Shaping a minibinder against an ECF sigma factor

A helical protein surface that mixes oily side chains with charged ones poses a double problem. A binder has to cover the nonpolar groups closely enough to exclude water, while leaving the polar groups either solvated or paired with a partner. The target here, an RNA polymerase sigma-70 factor of the ECF subfamily from Flavobacteriaceae, presented such a surface. All structures and binding outcomes described here came from computation, and none was measured in an experiment.

The target sequence was: MNLKYGDEYDLIIGLNKGDRRAFEILVHKYYTVLYLYALNLTKEKSVAEDLLQDVFLNIWARKGMLNISTSLKSFLYKSIYHEFVNHHRKKKKEMNYLDTLSTTALNAFFQEDTMQLESAIEKMKKEIETLPKKCKEVFILSKREGLTNEEISQYLKISIKTVEGHISNAFKTLREHLKKT

The starting minibinder, 64 residues long, was: DIPFIDTLVLYVLGERYGVSIEELPIIYKELSKKLDGSDEVTEEKFDEVEEKFKEVVEELKKNQ

The two are predicted to dock like this:
């Protein structure tokens, strides 16, 4: 039952039904990434926190009336940007600052980079799972667990040269399959 | 398109420090100057990137 709110589509449905659990999942899942985005916009922690608070309060207050026609992530980033513009207007009303900002470049930057990196990481994870058993084992011990070649050699009872060979083969295989050069 | 080395470094550090796939893109933005897209990452350069990664993660935890 609660696993349904792990899917973006089901989460949107729950939010529109005013489901408190859906809102808690939304906040838990997205708070950190949105905070970093807000911090990048505002350069001030307290202002970034205010933006996030306003966005989440607005979502909660408008339950049942949310019109999310794009991805949830895109909606949240646009909401942060919109609140940033609103806060900025209040602070710089005498300076006419808002006419110089472009929403298109900002949204493209965060949406495209996020999607590309997430896709690349998922592909990396899948390719590591397809490595030959011993090759994968050595790669994980070396790169994920941080063991030295000597430690791996002693743990697996294989020569250091064999450890080096497995690491080299893993890199070669991953580079070829993930080819992004 | 994301360079292979950048992807590998972020995967490794994400696993080491328990950073979710949703959090990595923001961290990558902060690391991009340290990751120059070369085919190789020296041990010294990896250490510099890891220290910056940890700084960003620490900042995240302080703001929760």

In the starting model, the binder's first helix laid Phe4, Thr7, Leu8 and Tyr11 around target Met124, while its second and third helices reached target Leu36. Each design was made from the current lead, initially this starting sequence, and compared with it. An edit was carried forward only if it produced a new lead.

Predicted affinity after N63L stood about level with that of the current lead. Near the end of the binder's third helix, Asn63 had only grazed target Lys45, whereas leucine rested against target Tyr35. An aromatic ring is a reasonable partner for leucine, but a contact so near the chain's end may have been too exposed to matter. Asn63 stayed.

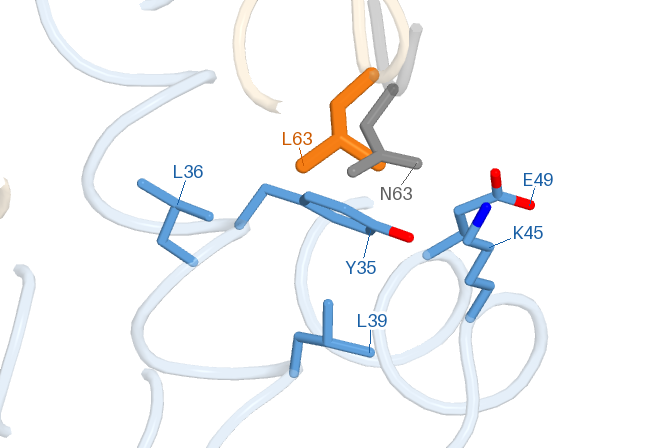
The N63L edit is shown near target Tyr35 and Lys45, with the old side chain in gray, the new one in orange and target residues in blue. Here and below, any dashes link polar atoms that lie close in one sampled model; some don't hold up in repeat predictions, and the text doesn't count them.

With L60F in place, the binder outperformed the current lead in the predictions. In the third helix, Leu60 had contacted target Leu36, and the larger phenylalanine reached both Leu36 and Leu39. Broader coverage of this oily patch plausibly helped, although the binder also shifted as a whole. Its Val41 gained contact and a backbone hydrogen bond with target Arg175, while its Glu15 and Ile21 left target Arg144 and Ile121, respectively. This design became the current lead.

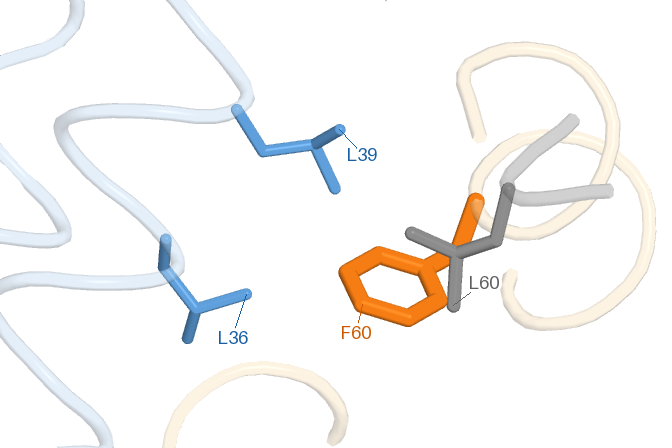
L60F is shown beside target Leu36 and Leu39, with the old binder superimposed on the new pose.

Y11L probably impaired binding, according to the model. Tyr11, in the binder's first helix, had spanned target Ile121, Met124 and Lys125, and leucine no longer reached Ile121. New contacts elsewhere, including binder Val12 with target Phe139, did not make up the difference. The long, flat ring seemed better suited to bridging this surface, and tyrosine was retained.

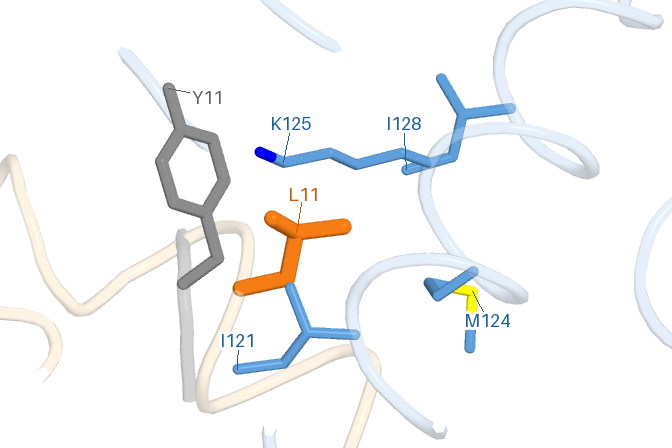
Y11L is shown among target Ile121, Met124, Lys125 and Ile128.

Taken on its own, V41F appeared to favor binding strongly in the predictions. Val41, in the loop before the binder's third helix, had engaged only target Arg175. Phenylalanine kept that contact and the backbone hydrogen bond, and added target Phe171, Leu174 and Leu178. Burying a ring against this hydrophobic cluster likely explained the large gain, even though binder Phe4 gave up target Met124, Glu127 and Leu174. The current lead now carried L60F/V41F.

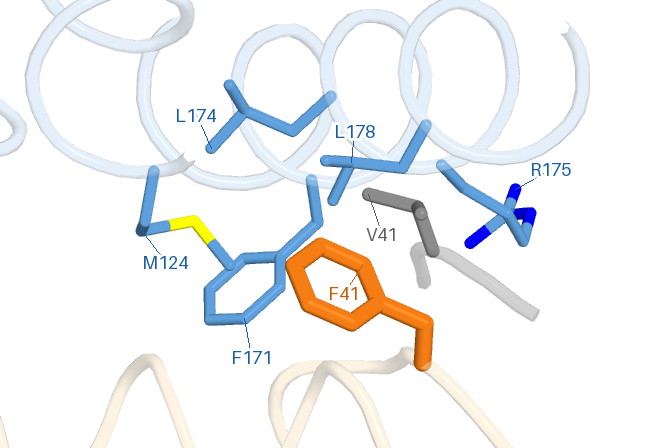
V41F is shown with target Phe171, Leu174, Arg175 and Leu178.

Computed affinity after L10G fell far below that of the current lead. Binder Leu10 had only brushed target Leu117, and glycine made no lasting contact. So small a loss hardly explained the result. Glycine favors flexibility, however, and may have loosened the first helix or its fit within the binder. The edit was dropped.

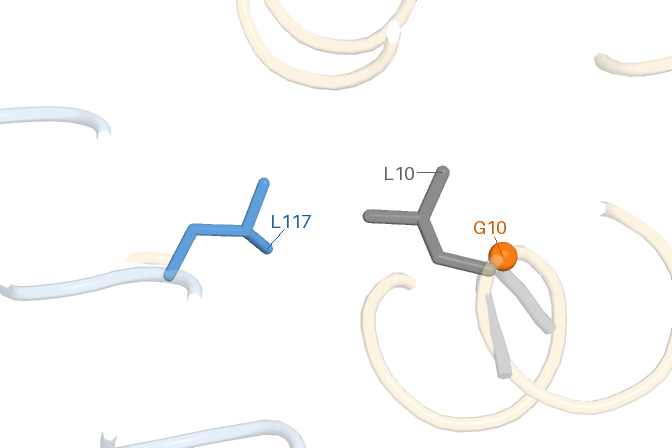
L10G is shown next to target Leu117.

With I5L in place, the binder roughly matched the current lead in predicted binding. Ile5, in the first helix, had made only glancing contact with target Phe171, and leucine had no steady partner. This position apparently contributed little directly, and isoleucine stayed.

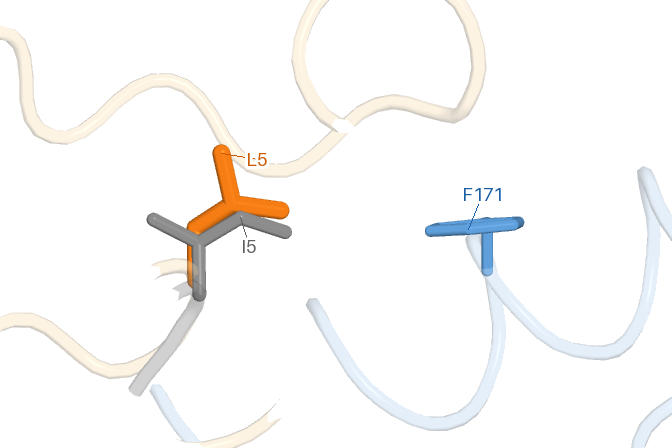
I5L is shown near target Phe171.

L8W was predicted to impair binding severely. Leu8, in the binder's first helix, had nestled among target Met124, Phe139 and Phe171. With tryptophan, the binder could not be placed reliably, so there were no new contacts to interpret. The bulky double ring may simply not have fitted, and the edit was discarded.

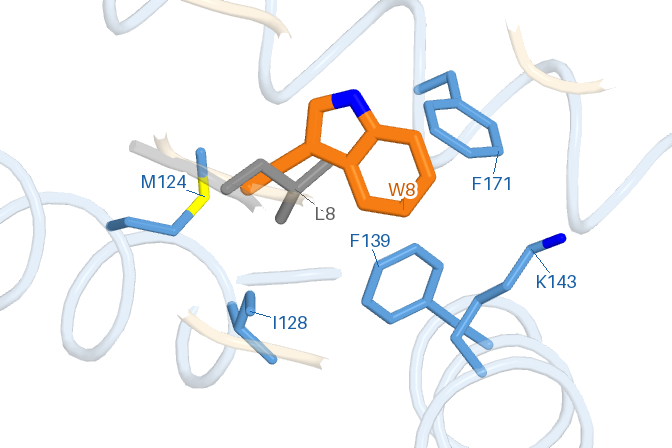
L8W is shown with target Met124, Phe139 and Phe171.

By itself, I26V appeared about neutral for modelled binding. In the binder's second helix, Ile26 had touched target Leu36, Tyr37 and Tyr77, while the shorter valine kept only Leu36. The contacts with the tyrosines therefore seemed to add little. The current lead kept Ile26.

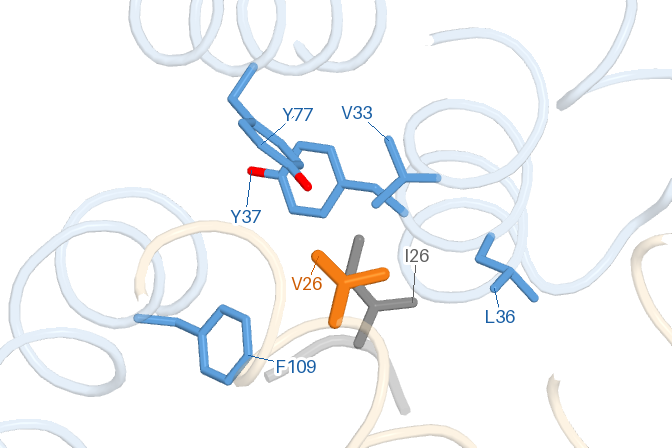
I26V is shown beside target Leu36, Tyr37 and Tyr77.

Predicted affinity after I21L remained close to that of the current lead. In the loop after the binder's first helix, both isomers lay against target Glu118. Moving the branch point preserved size and nonpolar character, which may be why it mattered so little. The edit was not carried forward.

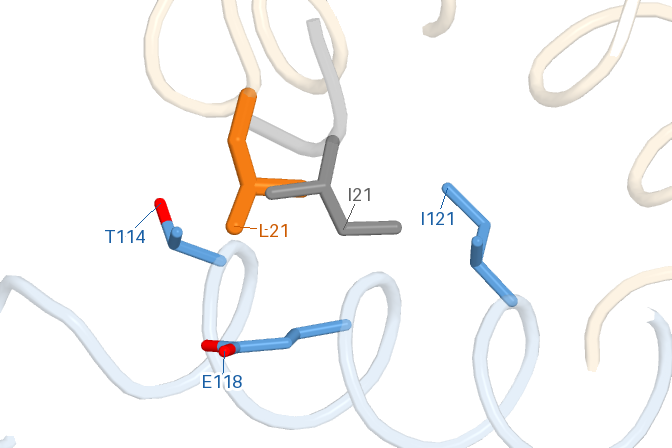
I21L is shown near target Thr114, Glu118 and Ile121.

With L8Y in place, the binder greatly underperformed the current lead in the predictions. Tyrosine kept leucine's target partners, Met124, Phe139 and Phe171, and added Leu174. However, the binder shifted, its Val12 lost contact with target Arg144, and its Arg16 lost a hydrogen bond to that residue's backbone. The ring may have been accommodated only by displacing the first helix, a reminder that extra local contact can come at a cost elsewhere. Leu8 stayed.

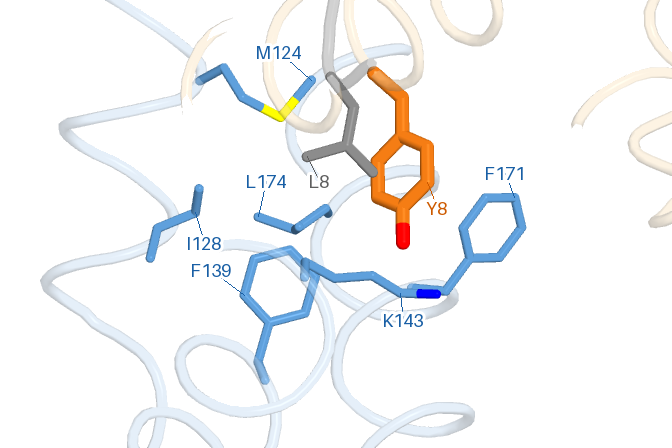
L8Y is shown among target Met124, Phe139, Phe171 and Leu174.

L8F probably weakened binding a great deal, judging by the computation. Where leucine had fitted against target Met124, Phe139 and Phe171, phenylalanine yielded no trustworthy arrangement of the complex. Since it lacks tyrosine's hydroxyl, polarity alone could not account for the losses at this position. Bulk and rigid shape were the likelier explanation for all three aromatic edits, and leucine was again retained.

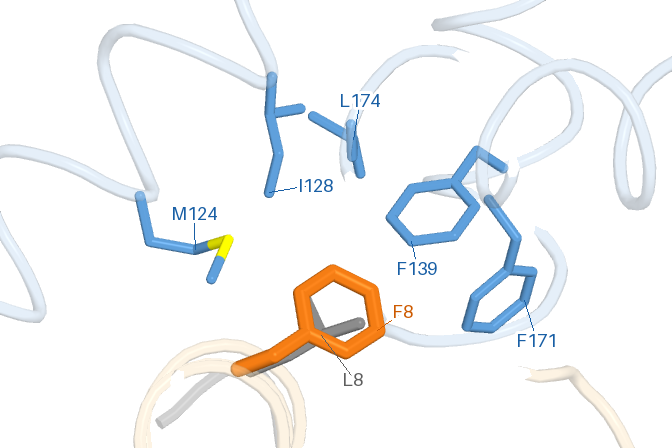
L8F is shown near target Met124, Phe139 and Phe171, with the variant superimposed on the earlier design's pose.

Taken alone, R16Y appeared to disfavor predicted binding strongly. Arg16, toward the end of the binder's first helix, had hydrogen bonded to the backbone of target Lys143 and Arg144. The tyrosine design could not be positioned with confidence. Arginine's flexible reach and multiple donor groups suit backbone carbonyls, and tyrosine presumably could not reproduce that arrangement. Arginine stayed.

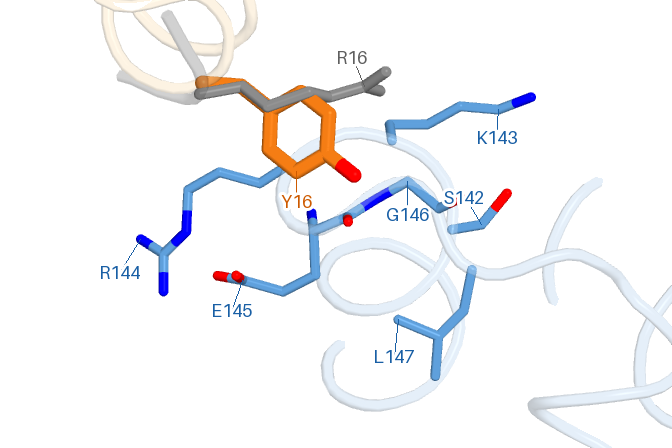
R16Y is shown beside target Lys143, Arg144 and Glu145, with the variant overlaid on the earlier design's pose.

Modelled affinity after E23D stood roughly level with that of the current lead. Glu23, in the binder's second helix, had skimmed target Thr32 and Val33, and aspartate settled against Val33. With the charge preserved, side chain length seemed unimportant here. The current lead was unchanged.

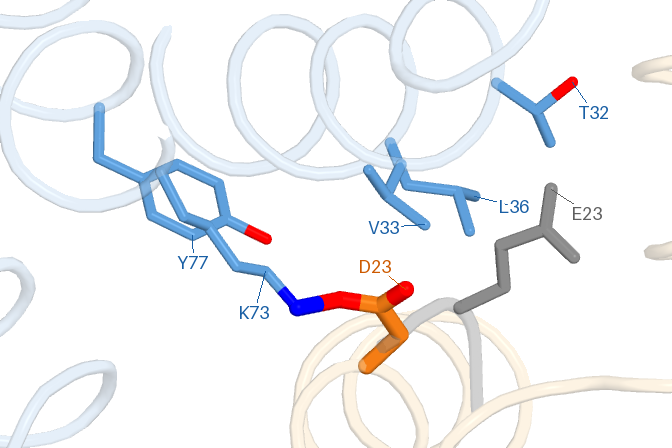
E23D is shown with target Thr32, Val33 and Leu36.

Carrying E22A, the binder was predicted to do about as well as the current lead. Glu22, in the loop before the second helix, had leaned on target Lys73, whereas alanine found no stable partner. The pose also moved, separating binder Ile26 from target Tyr77 and binder Phe60 from target Leu36. The contacts did not explain why these losses cost so little. Glu22 was kept.

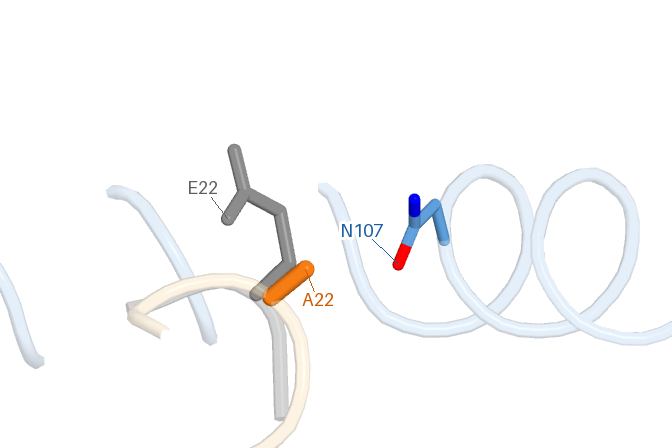
E22A is shown near target Asn107, with the old binder overlaid on the new pose.

F4W probably improved binding, according to the predictions. Since V41F, Phe4 in the binder's first helix had rested only on target Leu178. Tryptophan kept that contact, recovered target Met124 and extended to Ala120 and Lys123. Its broad ring likely covered nonpolar surface that phenylalanine left open, perhaps including the hydrocarbon stem of the lysine. The current lead became L60F/V41F/F4W.

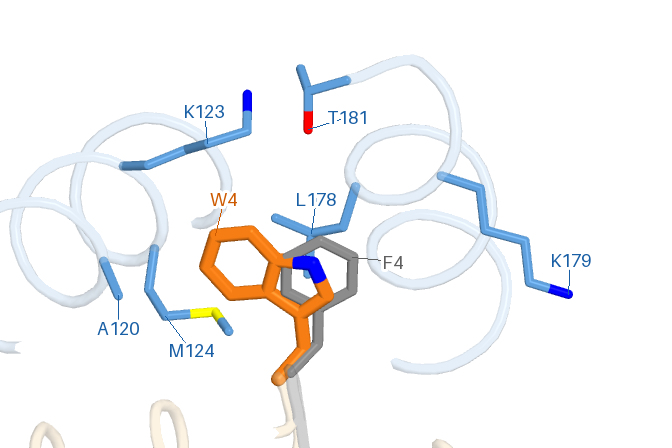
F4W is shown among target Ala120, Lys123, Met124 and Leu178.

On its own, L13I appeared to disfavor binding in the model. Both side chains, in the binder's first helix, made only marginal contact with target Lys143, so the local contacts offered no explanation. Isoleucine branches close to the backbone and suits a helix less well, which may have contributed. Elsewhere, binder Glu43 lost target Ile167 and binder Ile26 gained target Phe110. Leu13 stayed.

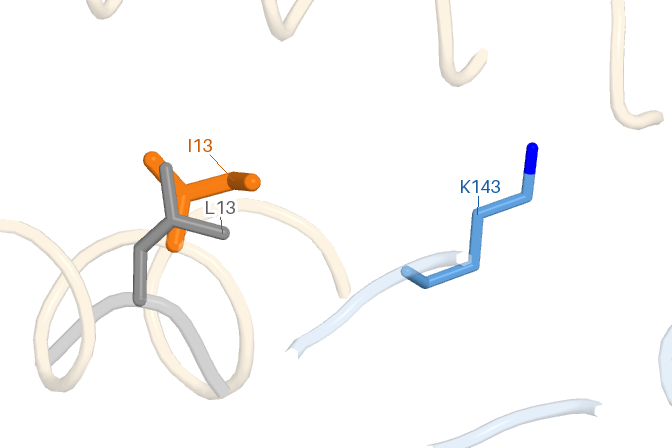
L13I is shown next to target Lys143.

The best design overall was L60F/V41F/F4W. It was predicted to bind far better than the starting design, and its interface was modelled with confidence.

Its sequence was: DIPWIDTLVLYVLGERYGVSIEELPIIYKELSKKLDGSDEFTEEKFDEVEEKFKEVVEEFKKNQ

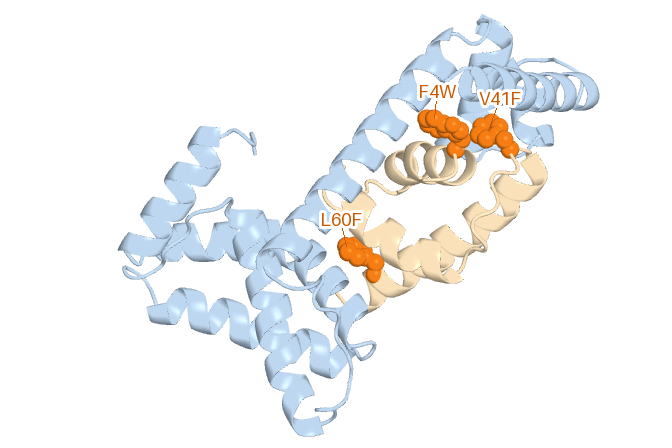
The whole final complex is shown with the target in pale blue, the binder in pale orange and the side chains that differ from the start as orange spheres.

For this target, the predictions favored aromatic side chains where they could extend over nonpolar surface. Binder Phe41 brought the largest gain, against target Phe171, Leu174, Arg175 and Leu178. Binder Trp4 helped near target Met124 and Leu178, as did binder Phe60 near target Leu36, though its other target partner in the final model was Thr32 rather than Leu39. Tyrosine was also preferred to leucine at binder position 11.

The predictions further favored a compact leucine at binder position 8, facing target Met124, Phe139 and Phe171, and an arginine at position 16 to hydrogen bond with the target backbone at Lys143 and Arg144. The edits tried at binder positions 5, 21, 22, 23, 26 and 63 were tolerated without clear benefit. The changes that the predictions argued against all lay in the binder's first helix: an aromatic ring at 8, glycine at 10, leucine at 11, isoleucine at 13 and tyrosine at 16.